Mutating a minibinder against a Eubacteriales protein

The starting design is a 72-residue minibinder set against the large polyvalent protein associated domain-containing protein from Eubacteriales, of which the sequence here may be one domain.

Target: MNIIVQANTPEQNRFVTISDFKDCMRWHGEVEFIWNDITYTITHPEGKINISEADEPETEKWCDTADEVLEYMVGKDRLRDVIT

Starting design: SNYAHLIGPNPVIPDPDDPGKRIRFIIRRYKNSGLSDDELRAELRARLERAGVSAADQEKYVDIIMAIIKAQ

Computed backbone of the complex, before any changes:
């Protein structure tokens, strides 16, 4: 079994489909992204999904599923509409 | 740009036996944690364990990810 850890290119870093994003959540992947000049982080404390604006704990939301986190509002937009 | 810009570099662990398995790490999160090396290794092992990575593979990935953290 080959184990490869690589620096991400923009193409490798991108979620092409919602299914790719859901796979990331299933495997407890951490995500940091910028949308409209605001930075967001997705982490998996205790195996749940936590999303917030970076360094803004009052904006956090705890989710049990990827579908739930995809409804998080990034400004006026749903995450599902901007993450791919 | 009409889509969110994911910040990198974030290591991704591809698994050829499960091509959909991609485990992402935000390295600066660990770099800025204030945790000792032993605490960082324990945190990384716990994440890999929850993601279903075998104990043998965990050891290899933890070493690689620690090296990346130290190089930042």
């Amino acid at each position: 079994m080959n184990i490869i850890v690589q620096a991400n290119t923009p193409e490798q870093n991108r979620f092409v489909t919602i299914s790719d994003f859901k796979d990331c959540m299933r495997w407890h992947g951490e995500v940091e992204f910028i949308w409209n000049d605001i930075t967001y982080t997705i982490t998996h404390p205790e195996g749940k999904i936590n999303i917030s604006e970076a360094d803004e704990p009052e904006t956090e939301k705890w989710c049990d599923t990827a579908d739930e986190v995809l409804e998080y509002m990034v400004g006026k937009d749903r995450l599902r509409d901007v993450i791919t | 740009s009409n889509y969110a810009h994911l910040i990198g570099p974030n290591p991704v662990i591809p698994d050829p036996d499960d091509p959909g398995k991609r485990i992402r790490f935000i390295i600066r999160r660990y770099k800025n944690s204030g945790l000792s090396d032993d605490e960082l290794r324990a945190e990384l092992r716990a994440r890999l364990e929850r993601a279903g990575v075998s104990a043998a593979d965990q050891e290899k990935y933890v070493d690689i990810i620690m090296a990346i953290i130290k190089a930042q």

All structures are computer models, and the effects on binding are predicted from them rather than measured.

The binder's opening loop lays Ala4, Leu6 and Ile7 across a hydrophobic patch that includes target Phe15, Phe33 and Ile34. Binder Arg24, Ile26, Arg29, Tyr30 and Arg47 surround target Glu30, while the binder's first strand and third helix rest against the target's N-terminal strand.

1. What happens when binder Val12 goes to Gln and Arg24 to Lys? Val12 only grazes the target, while Arg24 hydrogen-bonds to target Asn13 and Glu30 and touches Phe15 and Gly29. The modelled interaction is about the same, so the starting design remains the template, the best design so far. Lys24 loses the Asn13 bond but keeps the backbone bond to Glu30, which suggests that the former is dispensable.

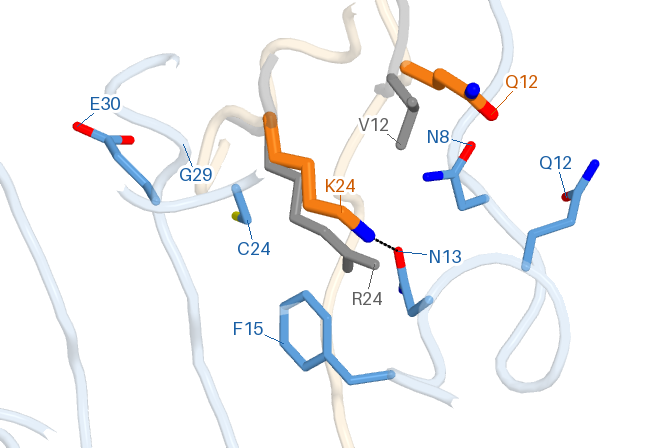
Val12 to Gln and Arg24 to Lys, with old side chains gray, new ones orange, and target residues including Asn8, Asn13 and Glu30 blue. These views use one predicted model apiece and draw its polar contacts as dashes; the text follows the consensus of the predictions, so the two can differ.

2. How does the binder respond to Asn2 to Phe with Tyr30 to Thr? Asn2 brushes target Trp35, and Tyr30 hydrogen-bonds to target Glu30. The modelled interaction gets much weaker, and the binder cannot be placed reliably. Threonine may be too short to reach Glu30, though either mutation could be responsible.

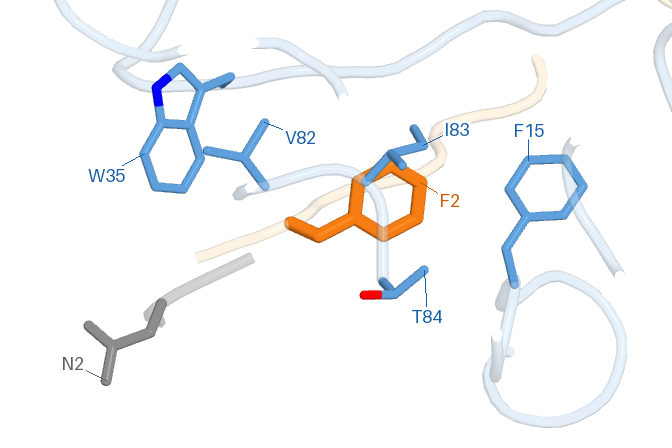
Asn2 to Phe, overlaid on the template's pose, with target Trp35, Val82 and Thr84.

3. What about Val12 to Asn together with Ile26 to Leu? Val12 makes little contact, but Ile26 lies along target Glu30, Val31 and Glu32, its backbone bonded to Glu30. The result is a much weaker modelled interaction, with no dependable placement. The fit may need isoleucine's particular branching, but the pair does not isolate it.

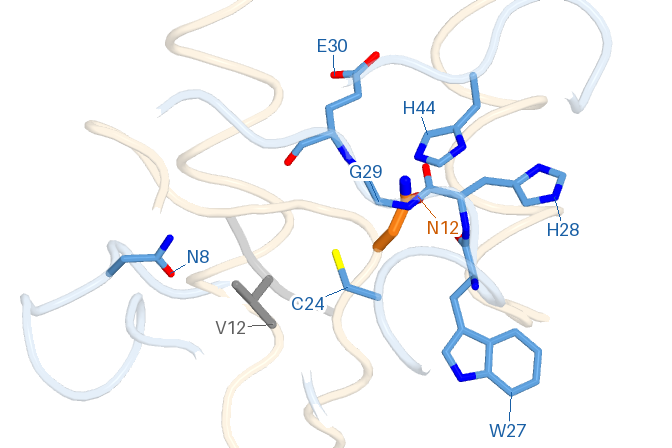
Val12 to Asn, overlaid on the template's pose, with target Asn8, Trp27 and His28.

4. What follows from Ile64 to Gly and Ile68 to Leu in the binder's third helix? Ile64 rests against target Val5, which Ile68 just reaches. The modelled interaction gets weaker and the binder's position becomes uncertain. Glycine removes a hydrophobic side chain and tends to loosen helices, making it the likelier cause.

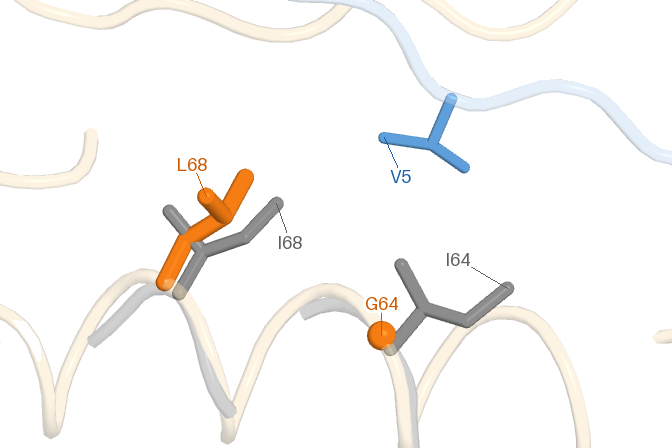
Ile64 to Gly and Ile68 to Leu, overlaid on the template's pose, with target Val5.

5. What does Lys21 to Asp do? The binder's lysine lies against target Trp27. This mutation alone makes the modelled interaction much weaker, leaving no trustworthy arrangement. A long, positive side chain suits an aromatic ring, and short, negative aspartate probably cannot stand in for it.

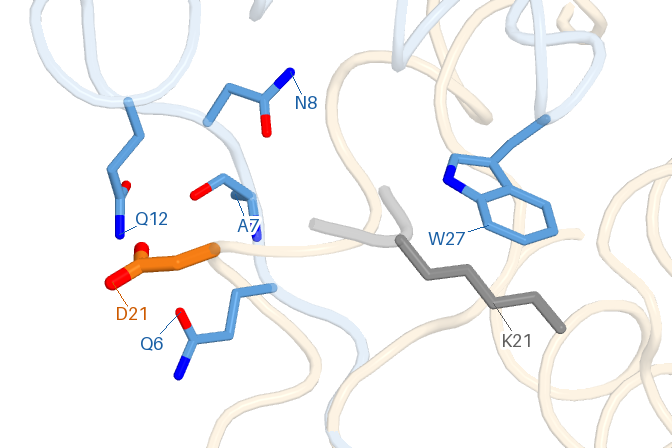
Lys21 to Asp, overlaid on the template's pose, with target Asn8, Gln12 and Trp27.

6. How does Tyr61 to Trp fare? Binder Tyr61 touches target Ile3 and Val5. The modelled interaction hardly changes, and the template stays. Trp61 finds no lasting contact and binder Lys60 leaves target Ile3, so these contacts seem to contribute little in this template.

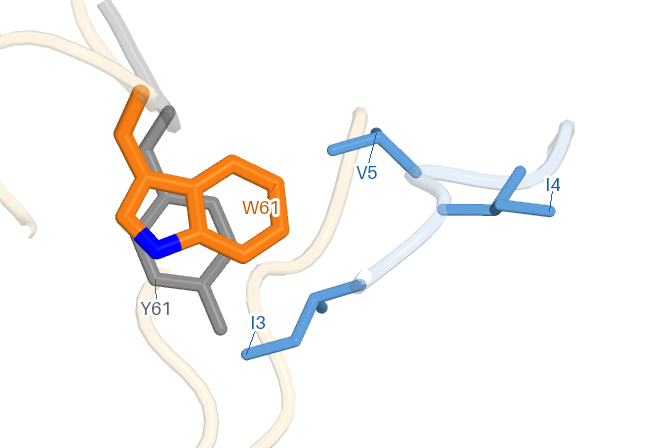
Tyr61 to Trp, with target Ile3, Ile4 and Val5.

7. What if Tyr3 goes to Ile and Tyr30 to Lys? Tyr3 leans on target Thr84, and Tyr30 bonds to target Glu30. The modelled interaction weakens sharply, and no reliable complex emerges. Both trials replacing Tyr30 have gone this way, hinting that even a positive charge near Glu30 is no substitute for it, although each carries a second mutation.

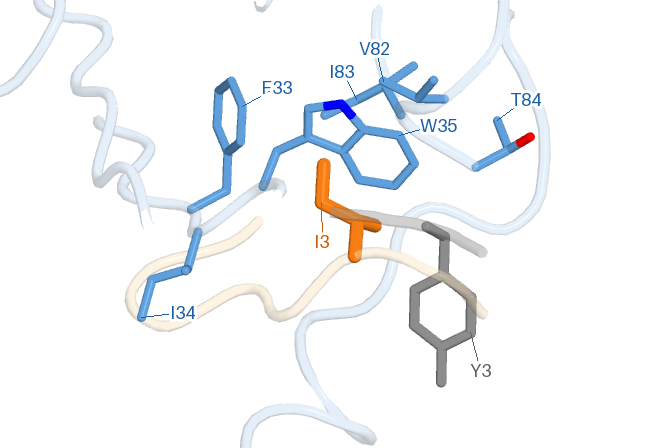
Tyr3 to Ile, with target Trp35, Val82 and Thr84.

8. What is the effect of Arg24 to Pro? The arginine reaches target Asn13, Phe15 and Gly29, and its backbone pairs with target Glu30. The modelled interaction holds about level, and the mutation is not kept. Pro24 touches target Cys24 and Gly29 and retains the backbone bond, as lysine does, so that bond may matter more than the charge.

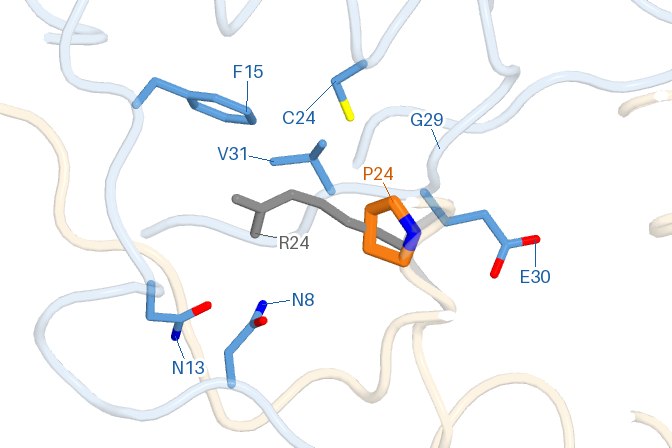
Arg24 to Pro, with target Cys24, Gly29 and Glu30.

9. What comes of Gly8 to Pro in the binder's opening loop? Gly8 makes only glancing contact with target Asn13. The modelled interaction gets stronger, and this variant becomes the template. Pro8 itself still only grazes Asn13, but binder Ala4 now meets target Trp35. Proline restricts the backbone and may hold the loop in a shape that fits.

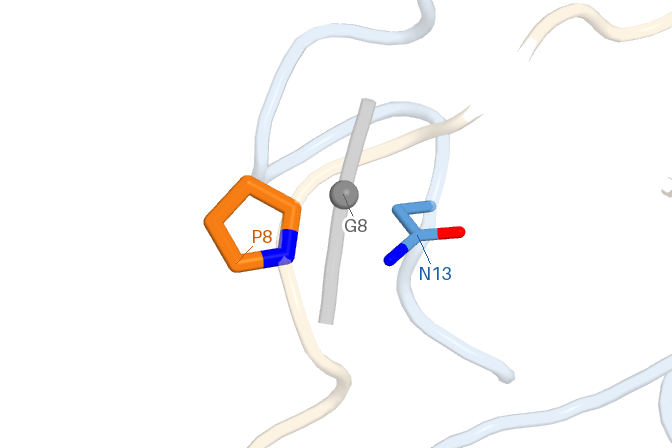
Gly8 to Pro, with target Asn13.

10. How do Arg24 to Pro and Ile26 to Pro act together? Both old residues bond to target Glu30 through their backbones. The modelled interaction is far weaker, with no settled placement. Pro24 is tolerated in the earlier template, so suspicion falls on Pro26, which lacks the backbone NH needed to donate a hydrogen bond.

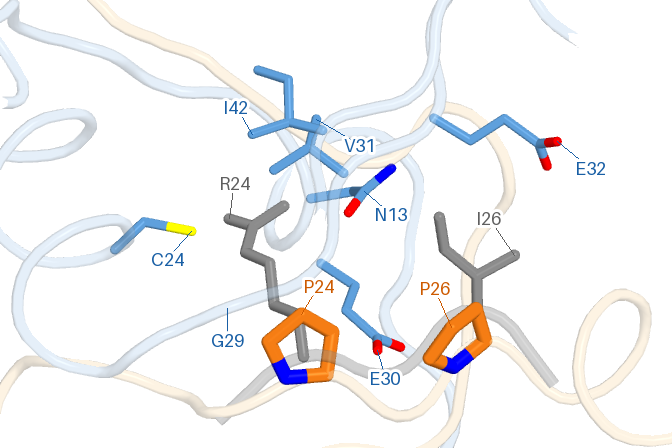
Arg24 to Pro and Ile26 to Pro, overlaid on the template's pose, with target Glu30, Val31 and Glu32.

11. What about Arg22 to His with Arg24 to Leu? Arg22 skims target Trp27, while Arg24 bonds to target Asn13 and Glu30. The modelled interaction gets much weaker, and the binder's position is unresolved. Removing both positive charges may disturb the binder's second strand, but the contacts do not show why.

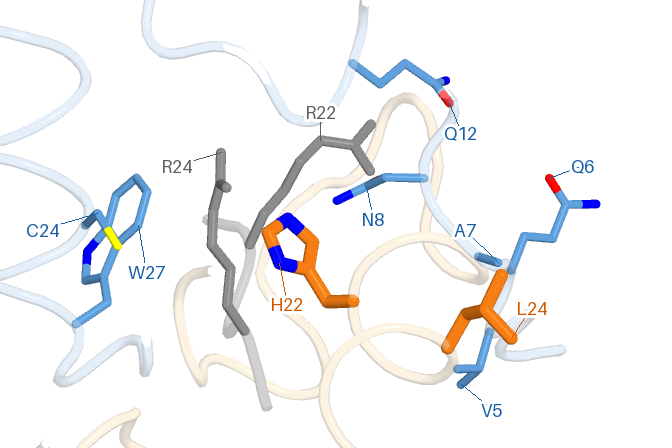
Arg22 to His and Arg24 to Leu, overlaid on the template's pose, with target Asn8, Cys24 and Trp27.

12. And what of Arg22 to Phe with Arg24 to Tyr? The same light touch on target Trp27 and bonds to Asn13 and Glu30 are involved. Again the modelled interaction is much weaker, without a reliable placement. Aromatic rings seem no more suitable as replacements for this arginine pair, though neither position can be singled out.

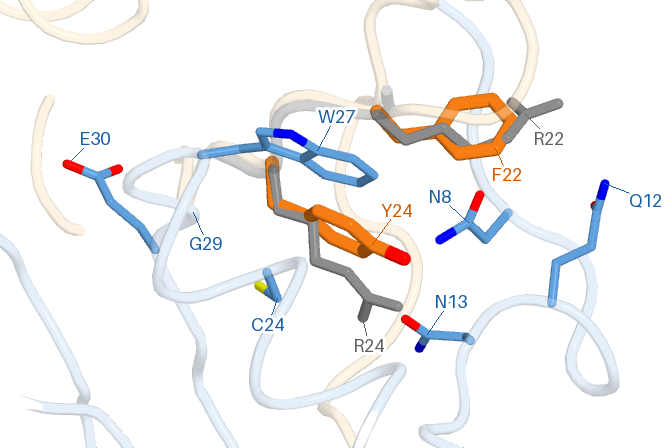
Arg22 to Phe and Arg24 to Tyr, with target Asn13, Trp27 and Glu30.

13. What happens with Ala4 to Tyr and His5 to Leu? Ala4 nestles among target Phe33, Trp35, Val82 and Ile83, and the backbone of His5 pairs with target Ile34. The modelled interaction gets weaker. The binder shifts, leaving Tyr4 scarcely in contact and Leu5 against target Asn13 and Val31, while binder Leu6 loses its packing with Asn13 and Phe15. Tyrosine is probably too large for alanine's niche.

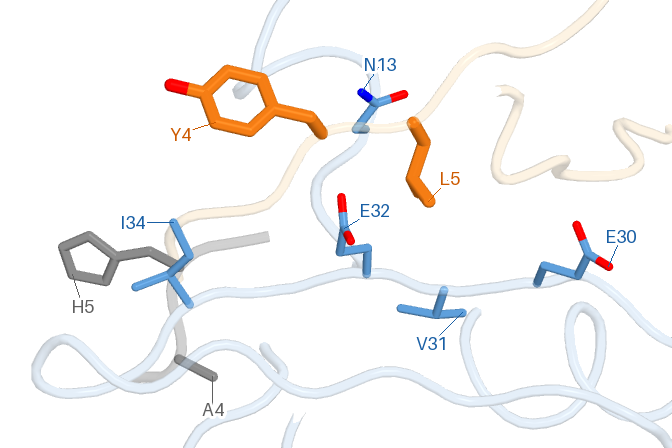
Ala4 to Tyr and His5 to Leu, with the old binder overlaid on the new pose beside target Asn13, Val31 and Ile34.

14. How does Leu6 to Phe with Arg22 to Trp turn out? Leu6 sits against target Asn13, Arg14, Phe15 and Phe33, and Arg22 brushes target Trp27. A far weaker modelled interaction results, and the complex is poorly defined. Phenylalanine may crowd the patch, but every variant replacing Arg22 has also fared badly, so the cause stays open.

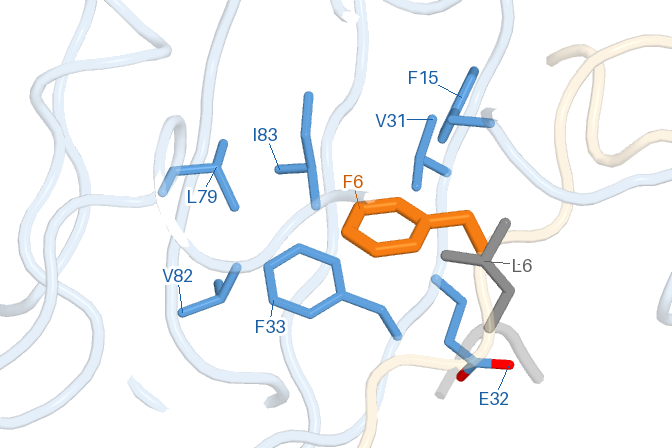
Leu6 to Phe, with target Phe15, Val31 and Phe33.

15. What do Leu6 to Ile and Pro14 to Glu do? Leu6 occupies the patch at target Phe15 and Phe33, and Pro14 only just reaches target Ile4. The modelled interaction gets stronger, and both mutations enter the template. Ile6 trades target Arg14 for Val31, while Glu14 touches target Val5 and forms a backbone hydrogen bond with Ile3. Replacing proline frees an NH for strand pairing, which may explain the gain, though Ile6 could contribute.

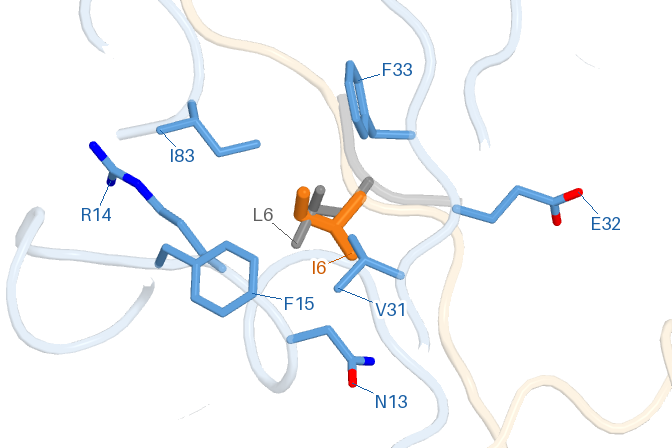
Leu6 to Ile, with target Phe15, Val31 and Phe33.

16. What changes with Arg29 to His? Binder Arg29 forms a salt bridge with target Glu30 and touches Thr43. The modelled interaction becomes weaker. His29 keeps Thr43 but loses Glu30, and contacts along the binder's first strand rearrange. The likely cost is the salt bridge, which shorter, mostly neutral histidine is ill suited to make.

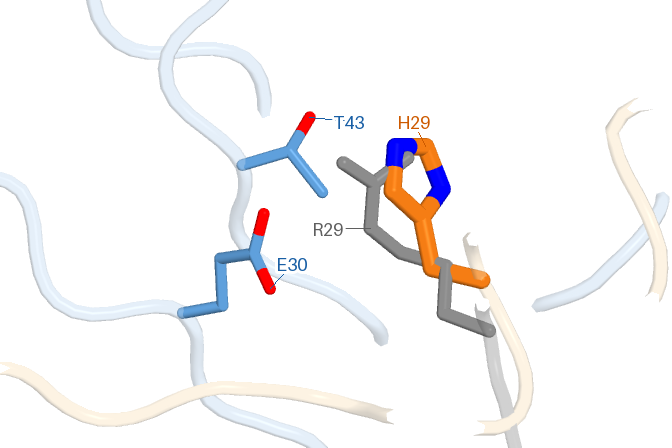
Arg29 to His, with target Glu30 and Thr43.

17. What if Ile6 goes to Val and Arg24 to Glu? Ile6 touches target Asn13, Phe15, Val31 and Phe33, and Arg24 bonds to the backbone of target Asn13 and Glu30. The modelled interaction weakens greatly, and no placement is convincing. Glu24 may be repelled by Glu30, and valine may underfill the patch, but the two effects cannot be separated.

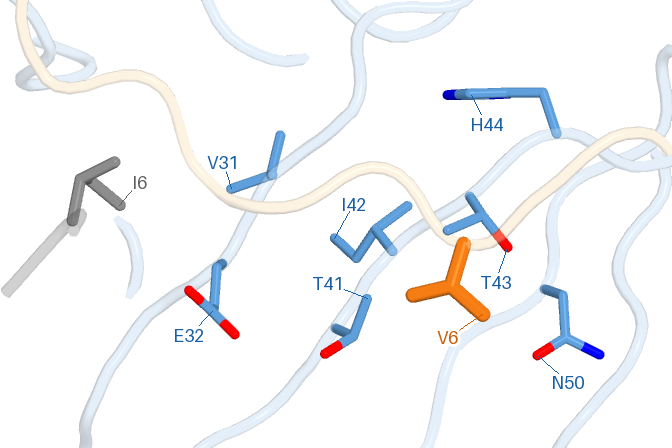
Ile6 to Val, overlaid on the template's pose, with target Val31, Glu32 and Thr43.

18. How do Ile7 to Leu and Pro11 to Val fare? Ile7 lies against target Glu32 and Ile34, while Pro11 skims target Ile4, Val5 and Gln6. The modelled interaction gets much stronger, making this the new template. Leu7 keeps the same contacts, whereas Val11 meets target Ile3, binder Val12 pairs its backbone with target Ile4, and binder Ile13 gains target Met1 and Ile3. Some opening-loop contacts are lost. Valine favors strands far more than proline does, so better strand pairing is plausible, though neither mutation is tested alone.

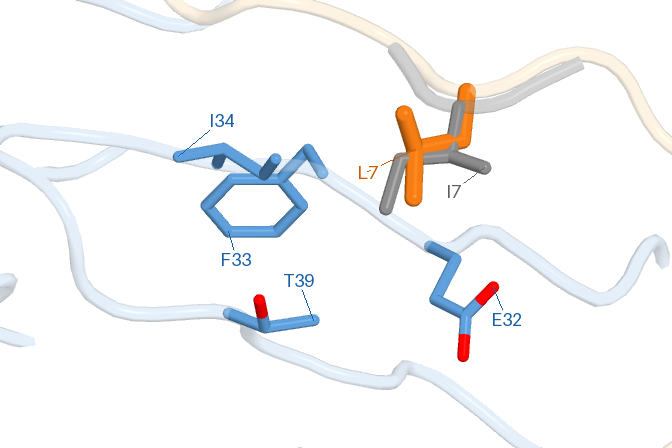
Ile7 to Leu, with target Glu32, Phe33 and Ile34.

19. What comes of Ile23 to Leu with Arg29 to Tyr? Ile23 lightly touches target Met1 and Trp27, and Arg29 makes its salt bridge to target Glu30. The modelled interaction gets much weaker. Leu23 settles more firmly against Met1 and Trp27, but Tyr29 holds only target Thr43. As with histidine, losing the salt bridge is the likely reason.

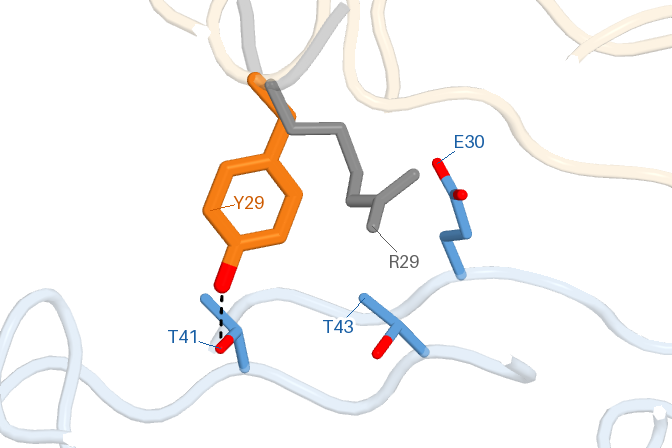
Arg29 to Tyr, with target Glu30, Thr41 and Thr43.

The best design overall comes from trial 18 and carries Leu6 to Ile, Ile7 to Leu, Gly8 to Pro, Pro11 to Val and Pro14 to Glu. Its modelled interaction is much stronger than that of the starting design, and its interface is predicted with confidence.

Final design: SNYAHILPPNVVIEDPDDPGKRIRFIIRRYKNSGLSDDELRAELRARLERAGVSAADQEKYVDIIMAIIKAQ

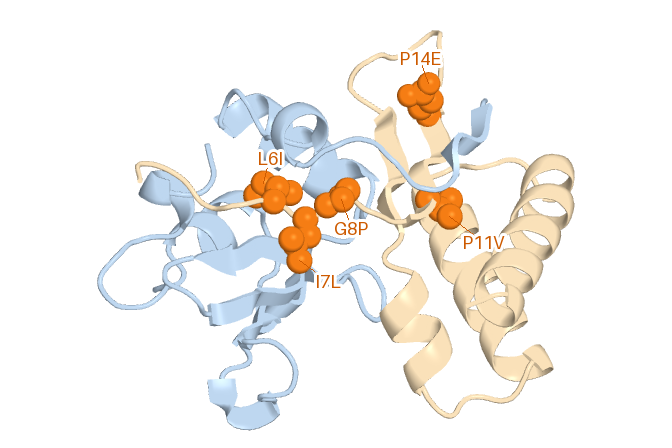
The final complex, with the target pale blue, the binder pale orange and the side chains that differ from the start as orange spheres.

For this target, the predictions favor a binder that holds on in three regions. At the hydrophobic patch around target Phe15 and Phe33, they favor a small residue such as Ala at binder position 4, aliphatic side chains such as Ile and Leu at 6 and 7, and Pro at 8. Along the target's N-terminal strand, they favor backbone pairing without proline at binder positions 11 and 14, with Val11 and Ile13 covering target Ile3, although this evidence comes from paired mutations. Around target Trp27 and Glu30, single mutations support keeping the long, positive side chains of binder Lys21 and Arg29, and paired ones suggest keeping Ile26 and Tyr30. Binder position 24 accepts Arg, Lys or Pro, each preserving the backbone bond to target Glu30.

The predictions argue most directly against Asp at binder position 21 and against losing the salt bridge at 29. With less certainty, they also disfavor aromatic bulk at 4 or 6, a negative charge at 24, glycine at 64 and replacement of Arg22.